# Reworking a minibinder against a CoA-binding domain

An arginine on a helix of the target stands out at this site, offering a binder both a charged tip and a long hydrocarbon stem. The target is a CoA-binding domain-containing protein from Sphaerotilus hippei, and its partner is a helical minibinder of 81 residues. All structures and binding outcomes here are computed predictions, not measurements.

Target sequence: MPRTVAVVGLSDRASRPSHRVATYLREAGWTVVPVHPLLQTWEGLPCWPDLDQVPVPIDVVDVFRRTEDVLPVARAAVRIGARCLWQQQGVVNTEADRLARAAGLLSVMDRCLLVDHARRLA

Starting binder: SLRRFARRLRRLLRRLRSGEVSAEEAMLRFEDLVEDFIRDFRRRRRRRGRRRPTAEEERERREFVRLLDEFMEEYRAVRRA

In silico complex, binder last:
């Protein structure tokens, strides 16, 4: 089932984890919404400066930010009504996790969405 | 193929355990292997049409998942160290 994912902290460098995961999900049929304060576009898609400006509903907020920068993203994910907060590999902010869970979101830390998607292999 | 994926993954695991590659580098290479396998697996299934998976395909899926879990366990262990 295709989902809509906002990739926060998405890099324009193809070798970076955020770029690889976003590319994978796009090829798997997901709608990818790039979010970065400084990029205007990403791989031909509009890039939004923050979650509050994203004009479509978001299922998953996939976070590639330093741990200390995750909490504001989690607050925004709650504000926009996302269904899931996903903290990527190496990203572990327990306050953000608790905030998201308390607001009713699914919350994942320190996992790679590419790998988890691949496990369902369908 | 699963055999190719497993061979390449075992090679990657040896290099990760020995310290020849960092955990970060190993994860990037691992993701490449996963993408290659999934692309191939989906292509093969499409050629057969949309039918229930064969017993062989189900075994292949289970082994693929086992190998993913093996890599992730080692990756986390090395990163922790």
């Amino acid at each position: 089932m295709p989902r809509t994912v906002a990739v926060v902290g998405l890099s324009d460098r193809a070798s970076r984890p955020s770029h690889r995961v976003a590319t994978y999900l796009r090829e798997a049929g997901w709608t990818v919404v790039p979010v970065h304060p400084l990029l205007q576009t990403w791989e031909g898609l509009p890039c939004w400066p923050d979650l509050d400006q994203v004009p479509v509903p978001i299922d998953v907020v996939d976070v590639f930010r330093r741990t200390e920068d995750v909490l504001p993203v989690a607050r925004a994910a709650v504000r926009i009504g996302a269904r899931c907060l996903w903290q990527q590999q190496g990203v572990v902010n327990t306050e953000a996790d608790r905030l998201a869970r308390a607001a009713g979101l699914l919350s994942v830390m320190d996992r790679c969405l590419l790998v988890d998607h691949a496990r369902r292999l369908a | 193929s699963l055999r190719r994926f497993a061979r390449r993954l075992r090679r990657l695991l040896r290099r990760l355990r020995s310290g020849e590659v960092s955990a970060e580098e190993a994860m990037l290479r691992f993701e490449d292997l996963v993408e290659d396998f999934i692309r191939d697996f989906r292509r093969r299934r499409r050629r057969r049409g949309r039918r229930r998976p064969t017993a062989e395909e189900e075994r292949e899926r289970r082994e693929f998942v086992r190998l993913l879990d093996e890599f992730m366990e080692e990756y986390r262990a090395v990163r922790r160290a």

That arginine is the target's Arg20, and it begins in salt bridges with Glu31 and Asp32 of the binder's second helix. The binder's third helix runs past the target's Val115, Ala118 and Arg119. Each mutant is made from, and compared with, the parent sequence, meaning the best design so far.

## Glutamate in place of Leu68, histidine in place of Arg76

This pair of third-helix substitutions is predicted to diminish binding. In the parent sequence, Leu68 rests against the target's Arg119, while Arg76 sits near the like charge of the target's Arg111. The mutant cannot be placed reliably on the target. Losing the leucine's packing may outweigh any relief from repulsion, but the two effects are not separated.

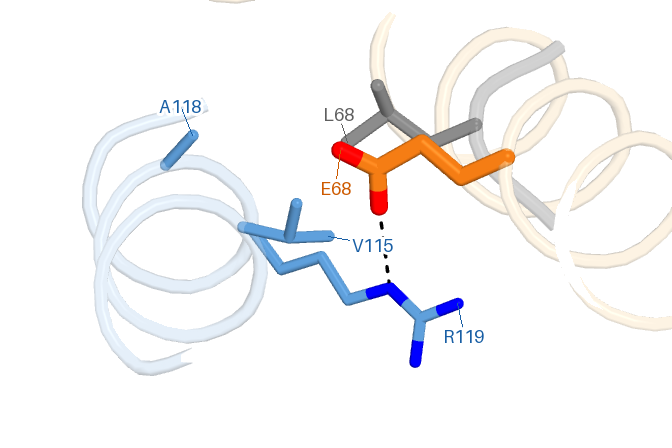
Glutamate in place of Leu68, with the old side chain gray, the new one orange, and the target's Val115, Ala118 and Arg119 blue. Dashes in these pictures mark polar contacts in a single prediction; a bond that most other predictions lack is treated as absent in the text.

## Aspartate in place of Glu31

Shortening the binder's Glu31 to aspartate diminishes predicted binding. The glutamate pairs with the target's Arg20 and lies against its Leu114, whereas the mutant has no dependable bound structure. Aspartate keeps the charge with one methylene fewer, which suggests that reach matters here.

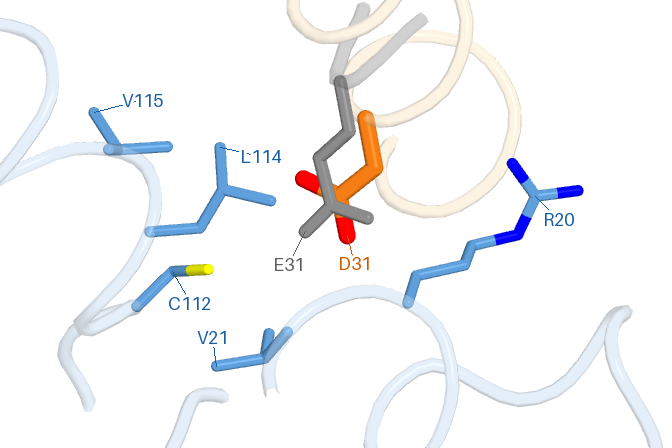
Aspartate in place of Glu31, near the target's Arg20 and Leu114.

## Lysine in place of Glu31, serine in place of Arg42

With lysine at 31 and serine at 42, binding is expected to weaken. The binder's Arg42 only grazes the target's Ala28, His117 and Ala122, while Glu31 holds a salt bridge to Arg20. Putting a positive charge beside that arginine is a plausible cause, though the mutant's placement is uncertain and the serine could contribute.

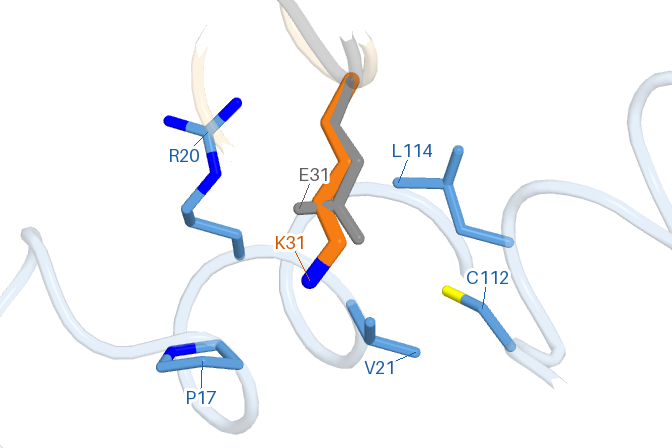
Lysine in place of Glu31, overlaid on the parent sequence's pose near the target's Pro17, Arg20 and Leu114.

## Valine in place of Tyr75

Valine at binder position 75 is predicted to diminish binding. The tyrosine leans on Gln89 in a target loop, and a short, branched side chain probably cannot span that gap. The mutant's own contacts are too uncertain to read.

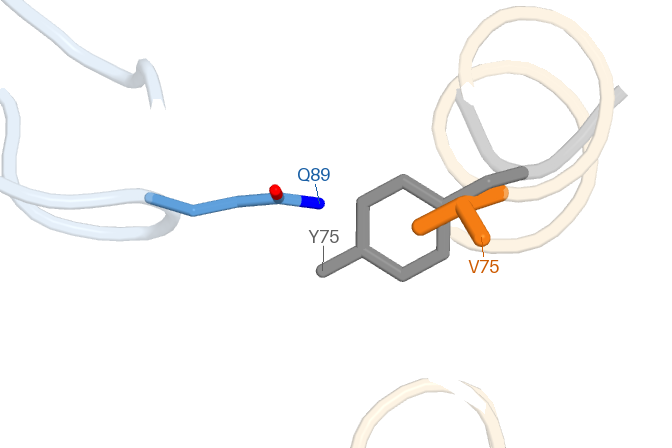
Valine in place of Tyr75, beside the target's Gln89.

## Tyrosine in place of Asp69

Predicted binding drops when tyrosine replaces the binder's Asp69. The aspartate forms a salt bridge with the target's Arg119, which a neutral ring cannot reproduce. That loss is the likely cost, although no trustworthy complex emerges to confirm it.

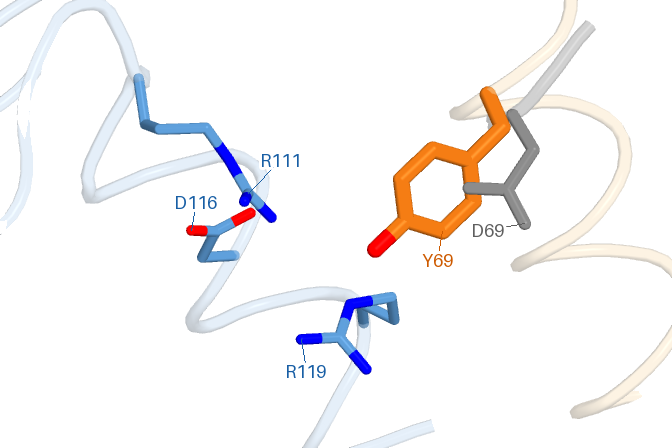
Tyrosine in place of Asp69, with the target's Arg111, Asp116 and Arg119.

## Asparagine in place of Leu28

Asparagine at position 28, in the binder's second helix, is predicted to boost binding. The leucine touches the target's Pro17 and makes a backbone hydrogen bond to Arg20; the asparagine merely brushes Arg20. Meanwhile, the binder's Val34 gains contact with the target's Leu114. The local losses don't explain the improvement, but the helix may settle better overall. Asn28 joins the parent sequence.

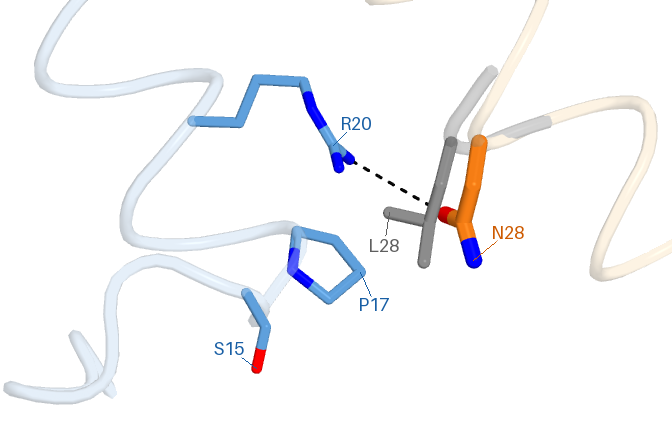
Asparagine in place of Leu28, near the target's Ser15, Pro17 and Arg20.

## Tyrosine in place of Val65

Tyrosine at binder position 65 sharply diminishes predicted binding. Valine fits against the target's Arg119 and Ala122, and the mutant finds no convincing seat. The ring may simply be too large for this part of the interface.

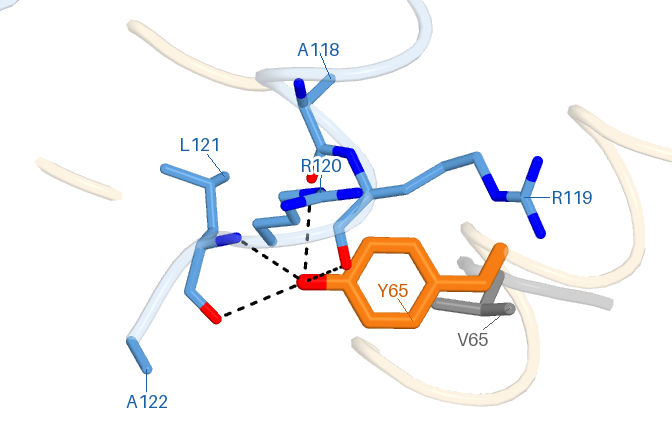
Tyrosine in place of Val65, alongside target residues Ala118 through Ala122.

## Asparagine in place of Arg79

Replacing the binder's Arg79 with asparagine is expected to diminish binding. The arginine, near the end of the third helix, forms a salt bridge with Asp110 in a target loop. The mutant's arrangement is unresolved, but a shorter, neutral side chain presumably forfeits that pairing.

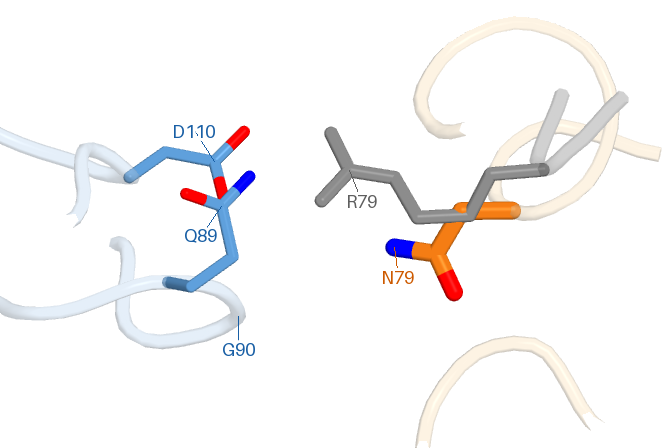
Asparagine in place of Arg79, with the target's Gln89, Gly90 and Asp110.

## Alanine in place of Ile38

Trimming the binder's Ile38 to alanine boosts predicted binding. Isoleucine contacts the target's Tyr24, Ala118 and Leu121, and alanine retains only Tyr24. However, the binder's Glu35 now lies against that tyrosine and its Arg42 hydrogen-bonds to it, so the gain may come from neighbours readjusting. Ala38 is carried forward.

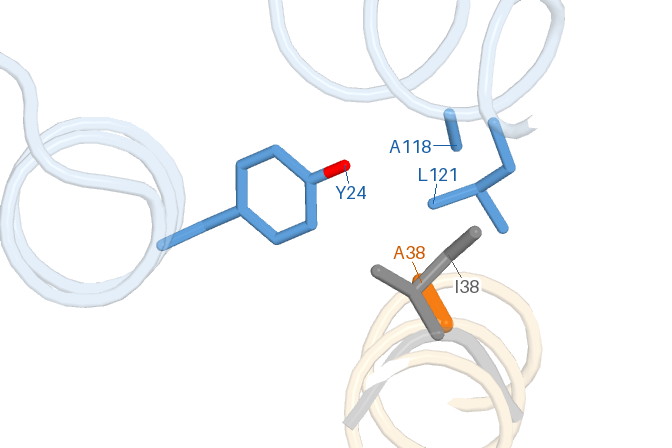
Alanine in place of Ile38, facing the target's Tyr24, Ala118 and Leu121.

## Lysine in place of Phe41, methionine in place of Phe64

Together, these substitutions are predicted to diminish binding greatly. The binder's Phe41 and Phe64 cover the target's Leu121 and Ala118, respectively, and no reliable complex forms without them. A charged lysine and a flexible methionine probably suit this nonpolar patch less well, though neither can be blamed alone.

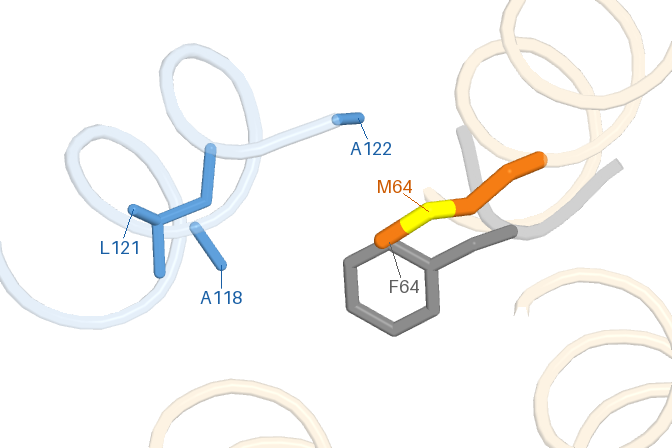
Methionine in place of Phe64, near the target's Ala118, Leu121 and Ala122.

## Leucine in place of Arg17, isoleucine in place of Glu35

A large boost in predicted binding comes with leucine at 17 and isoleucine at 35. Position 17, in the binder's first helix, has no lasting target contact before or after. Glu35 touches the target's Tyr24 but sits near its negatively charged Glu27; isoleucine removes that repulsion and nestles against Arg20, Tyr24 and Leu114.

Elsewhere, the binder's Met27 moves from the target's Gln89 to Cys112, and Asn28 gains packing and a hydrogen bond with Arg20. The binder's Glu31 loses a contact with Cys112, and Arg42 its bond to Tyr24. Ile35 looks the likelier contributor, but it is not tested alone. Both substitutions are kept.

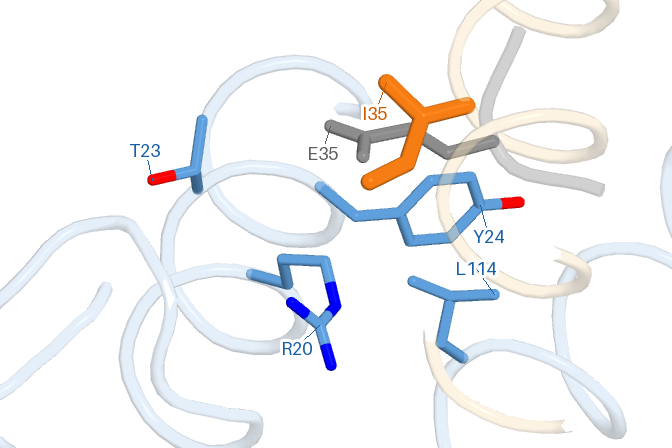
Isoleucine in place of Glu35, among the target's Arg20, Thr23, Tyr24 and Leu114.

## Tryptophan in place of Tyr75

Tryptophan at binder position 75 leaves predicted binding essentially unchanged. The tyrosine by now both touches and hydrogen-bonds to the target's Gln89. Tryptophan keeps only the packing, and the binder's Met27 leaves the target's Cys112. Considering the valine mutant too, a large aromatic surface seems to be what counts. The parent sequence retains tyrosine.

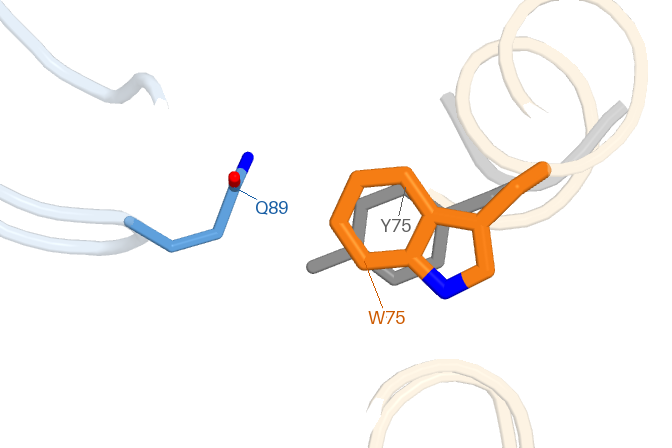
Tryptophan in place of Tyr75, beside the target's Gln89.

## Phenylalanine in place of Ala38

Binding is expected to stay about level with phenylalanine at binder position 38. The alanine now only skims the target's Tyr24, whereas the ring reaches Tyr24, Glu27, Ala28 and Leu121. The extra contact brings no evident benefit, and this tolerance of bulk argues against size alone explaining alanine's earlier advantage. Ala38 stays.

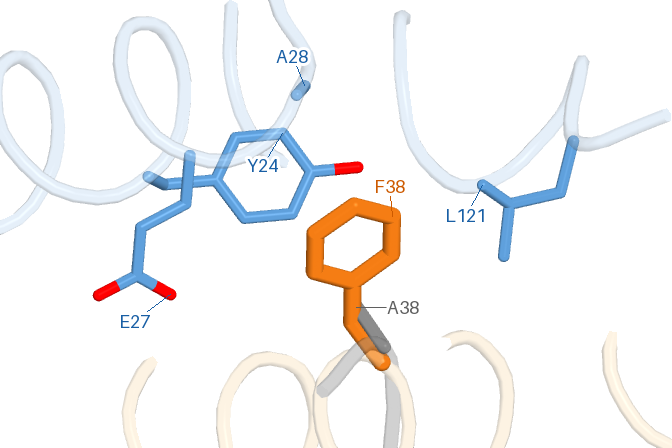
Phenylalanine in place of Ala38, with the target's Tyr24, Glu27, Ala28 and Leu121.

## Phenylalanine in place of Leu68, asparagine in place of Asp69

This double mutant is predicted to diminish binding severely. The binder's Leu68 lies on the target's Ala118 and Arg119, while phenylalanine meets Val115 and Arg119. At 69, the salt bridge to Arg119 becomes a hydrogen bond.

The binder's Arg42 gains contacts with the target's Tyr24, His117 and Ala122, but its Met27, Val34 and Ile35 lose their packing against Cys112, Leu114 and Arg20, respectively. The missing charge would fit the earlier tyrosine result at 69, though the larger ring may also displace the binder.

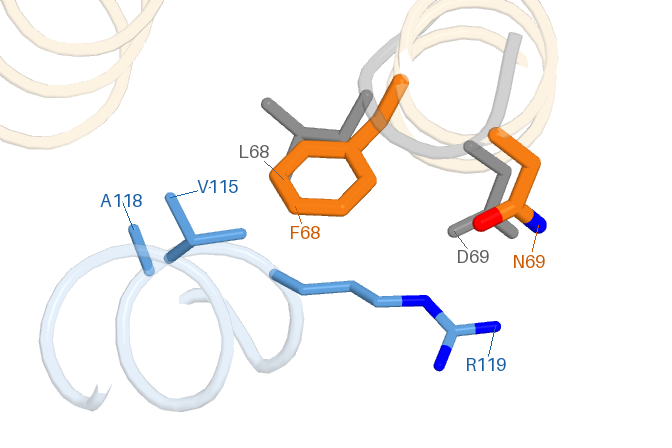
Phenylalanine in place of Leu68 and asparagine in place of Asp69, near the target's Val115, Ala118 and Arg119.

## Alanine in place of Glu60

Alanine at position 60, in the binder's third helix, is predicted to boost binding. Neither side chain contacts the target consistently, although the binder's Met27 regains the target's Gln89. The contacts offer no direct explanation; alanine's preference for helices is one possibility. Ala60 enters the parent sequence.

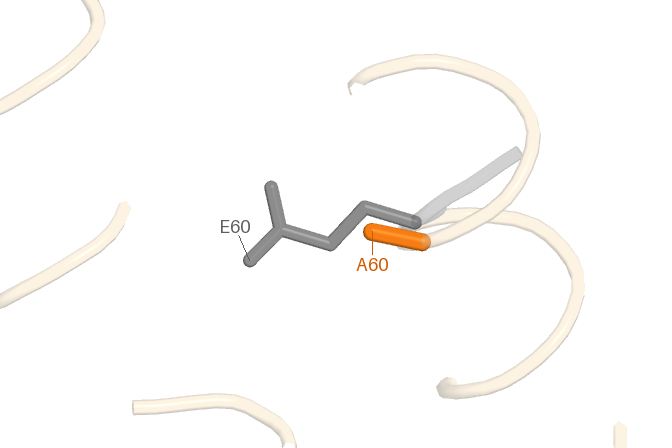
Alanine in place of Glu60, with no target residue close enough to draw.

## Methionine in place of Glu31

Predicted binding rises when methionine replaces the binder's Glu31. The salt bridge to the target's Arg20 gives way to packing against Pro17, Arg20 and Leu114. The binder's Asn28 loses its hydrogen bond to Arg20, while Arg42 gains one to the backbone of the target's Glu27. Methionine plausibly supplies the reach that aspartate lacks without lysine's positive charge, and the binder's Asp32 still pairs with the arginine. Met31 is kept.

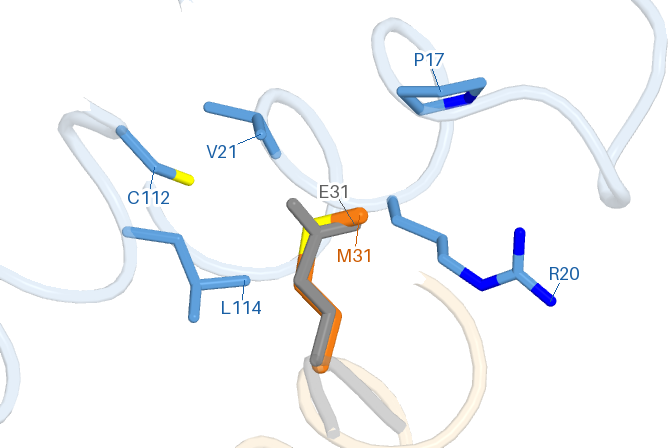
Methionine in place of Glu31, among the target's Pro17, Arg20 and Leu114.

## The final design and what the target wants

This last mutant is the best overall, with predicted binding far above the start. It carries Leu17, Asn28, Met31, Ile35, Ala38 and Ala60.

Final binder: SLRRFARRLRRLLRRLLSGEVSAEEAMNRFMDLVIDFARDFRRRRRRRGRRRPTAEEERARREFVRLLDEFMEEYRAVRRA

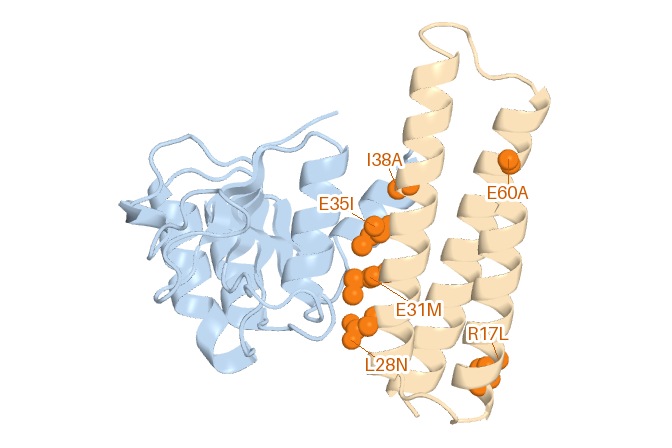
The final complex, with the target pale blue, the binder pale orange, and side chains that differ from the start as orange spheres.

On the binder's second helix, the predictions favor nonpolar side chains at 31, 34 and 35, covering the patch formed by the target's Pro17, Arg20, Tyr24 and Leu114. In the final model, charge pairs flank this patch: the binder's Asp32 meets Arg20, and its Arg39 and Arg42 meet the target's Glu27. Binder position 28 does better with asparagine than leucine, and 38 accepts alanine or phenylalanine. Phe41 and the third helix's Phe64 are best retained as a pair.

Along the third helix, the predictions favor compact Val65, with Leu68 and acidic Asp69, around the target's Arg119. They also favor an aromatic ring at 75 for the target's Gln89 and arginine at 79 for its Asp110. They argue against a bulky ring at 65, a short acid or probably a positive charge at 31, and losing either third-helix salt bridge. An acid at 35, close to the target's Glu27, is probably best avoided too.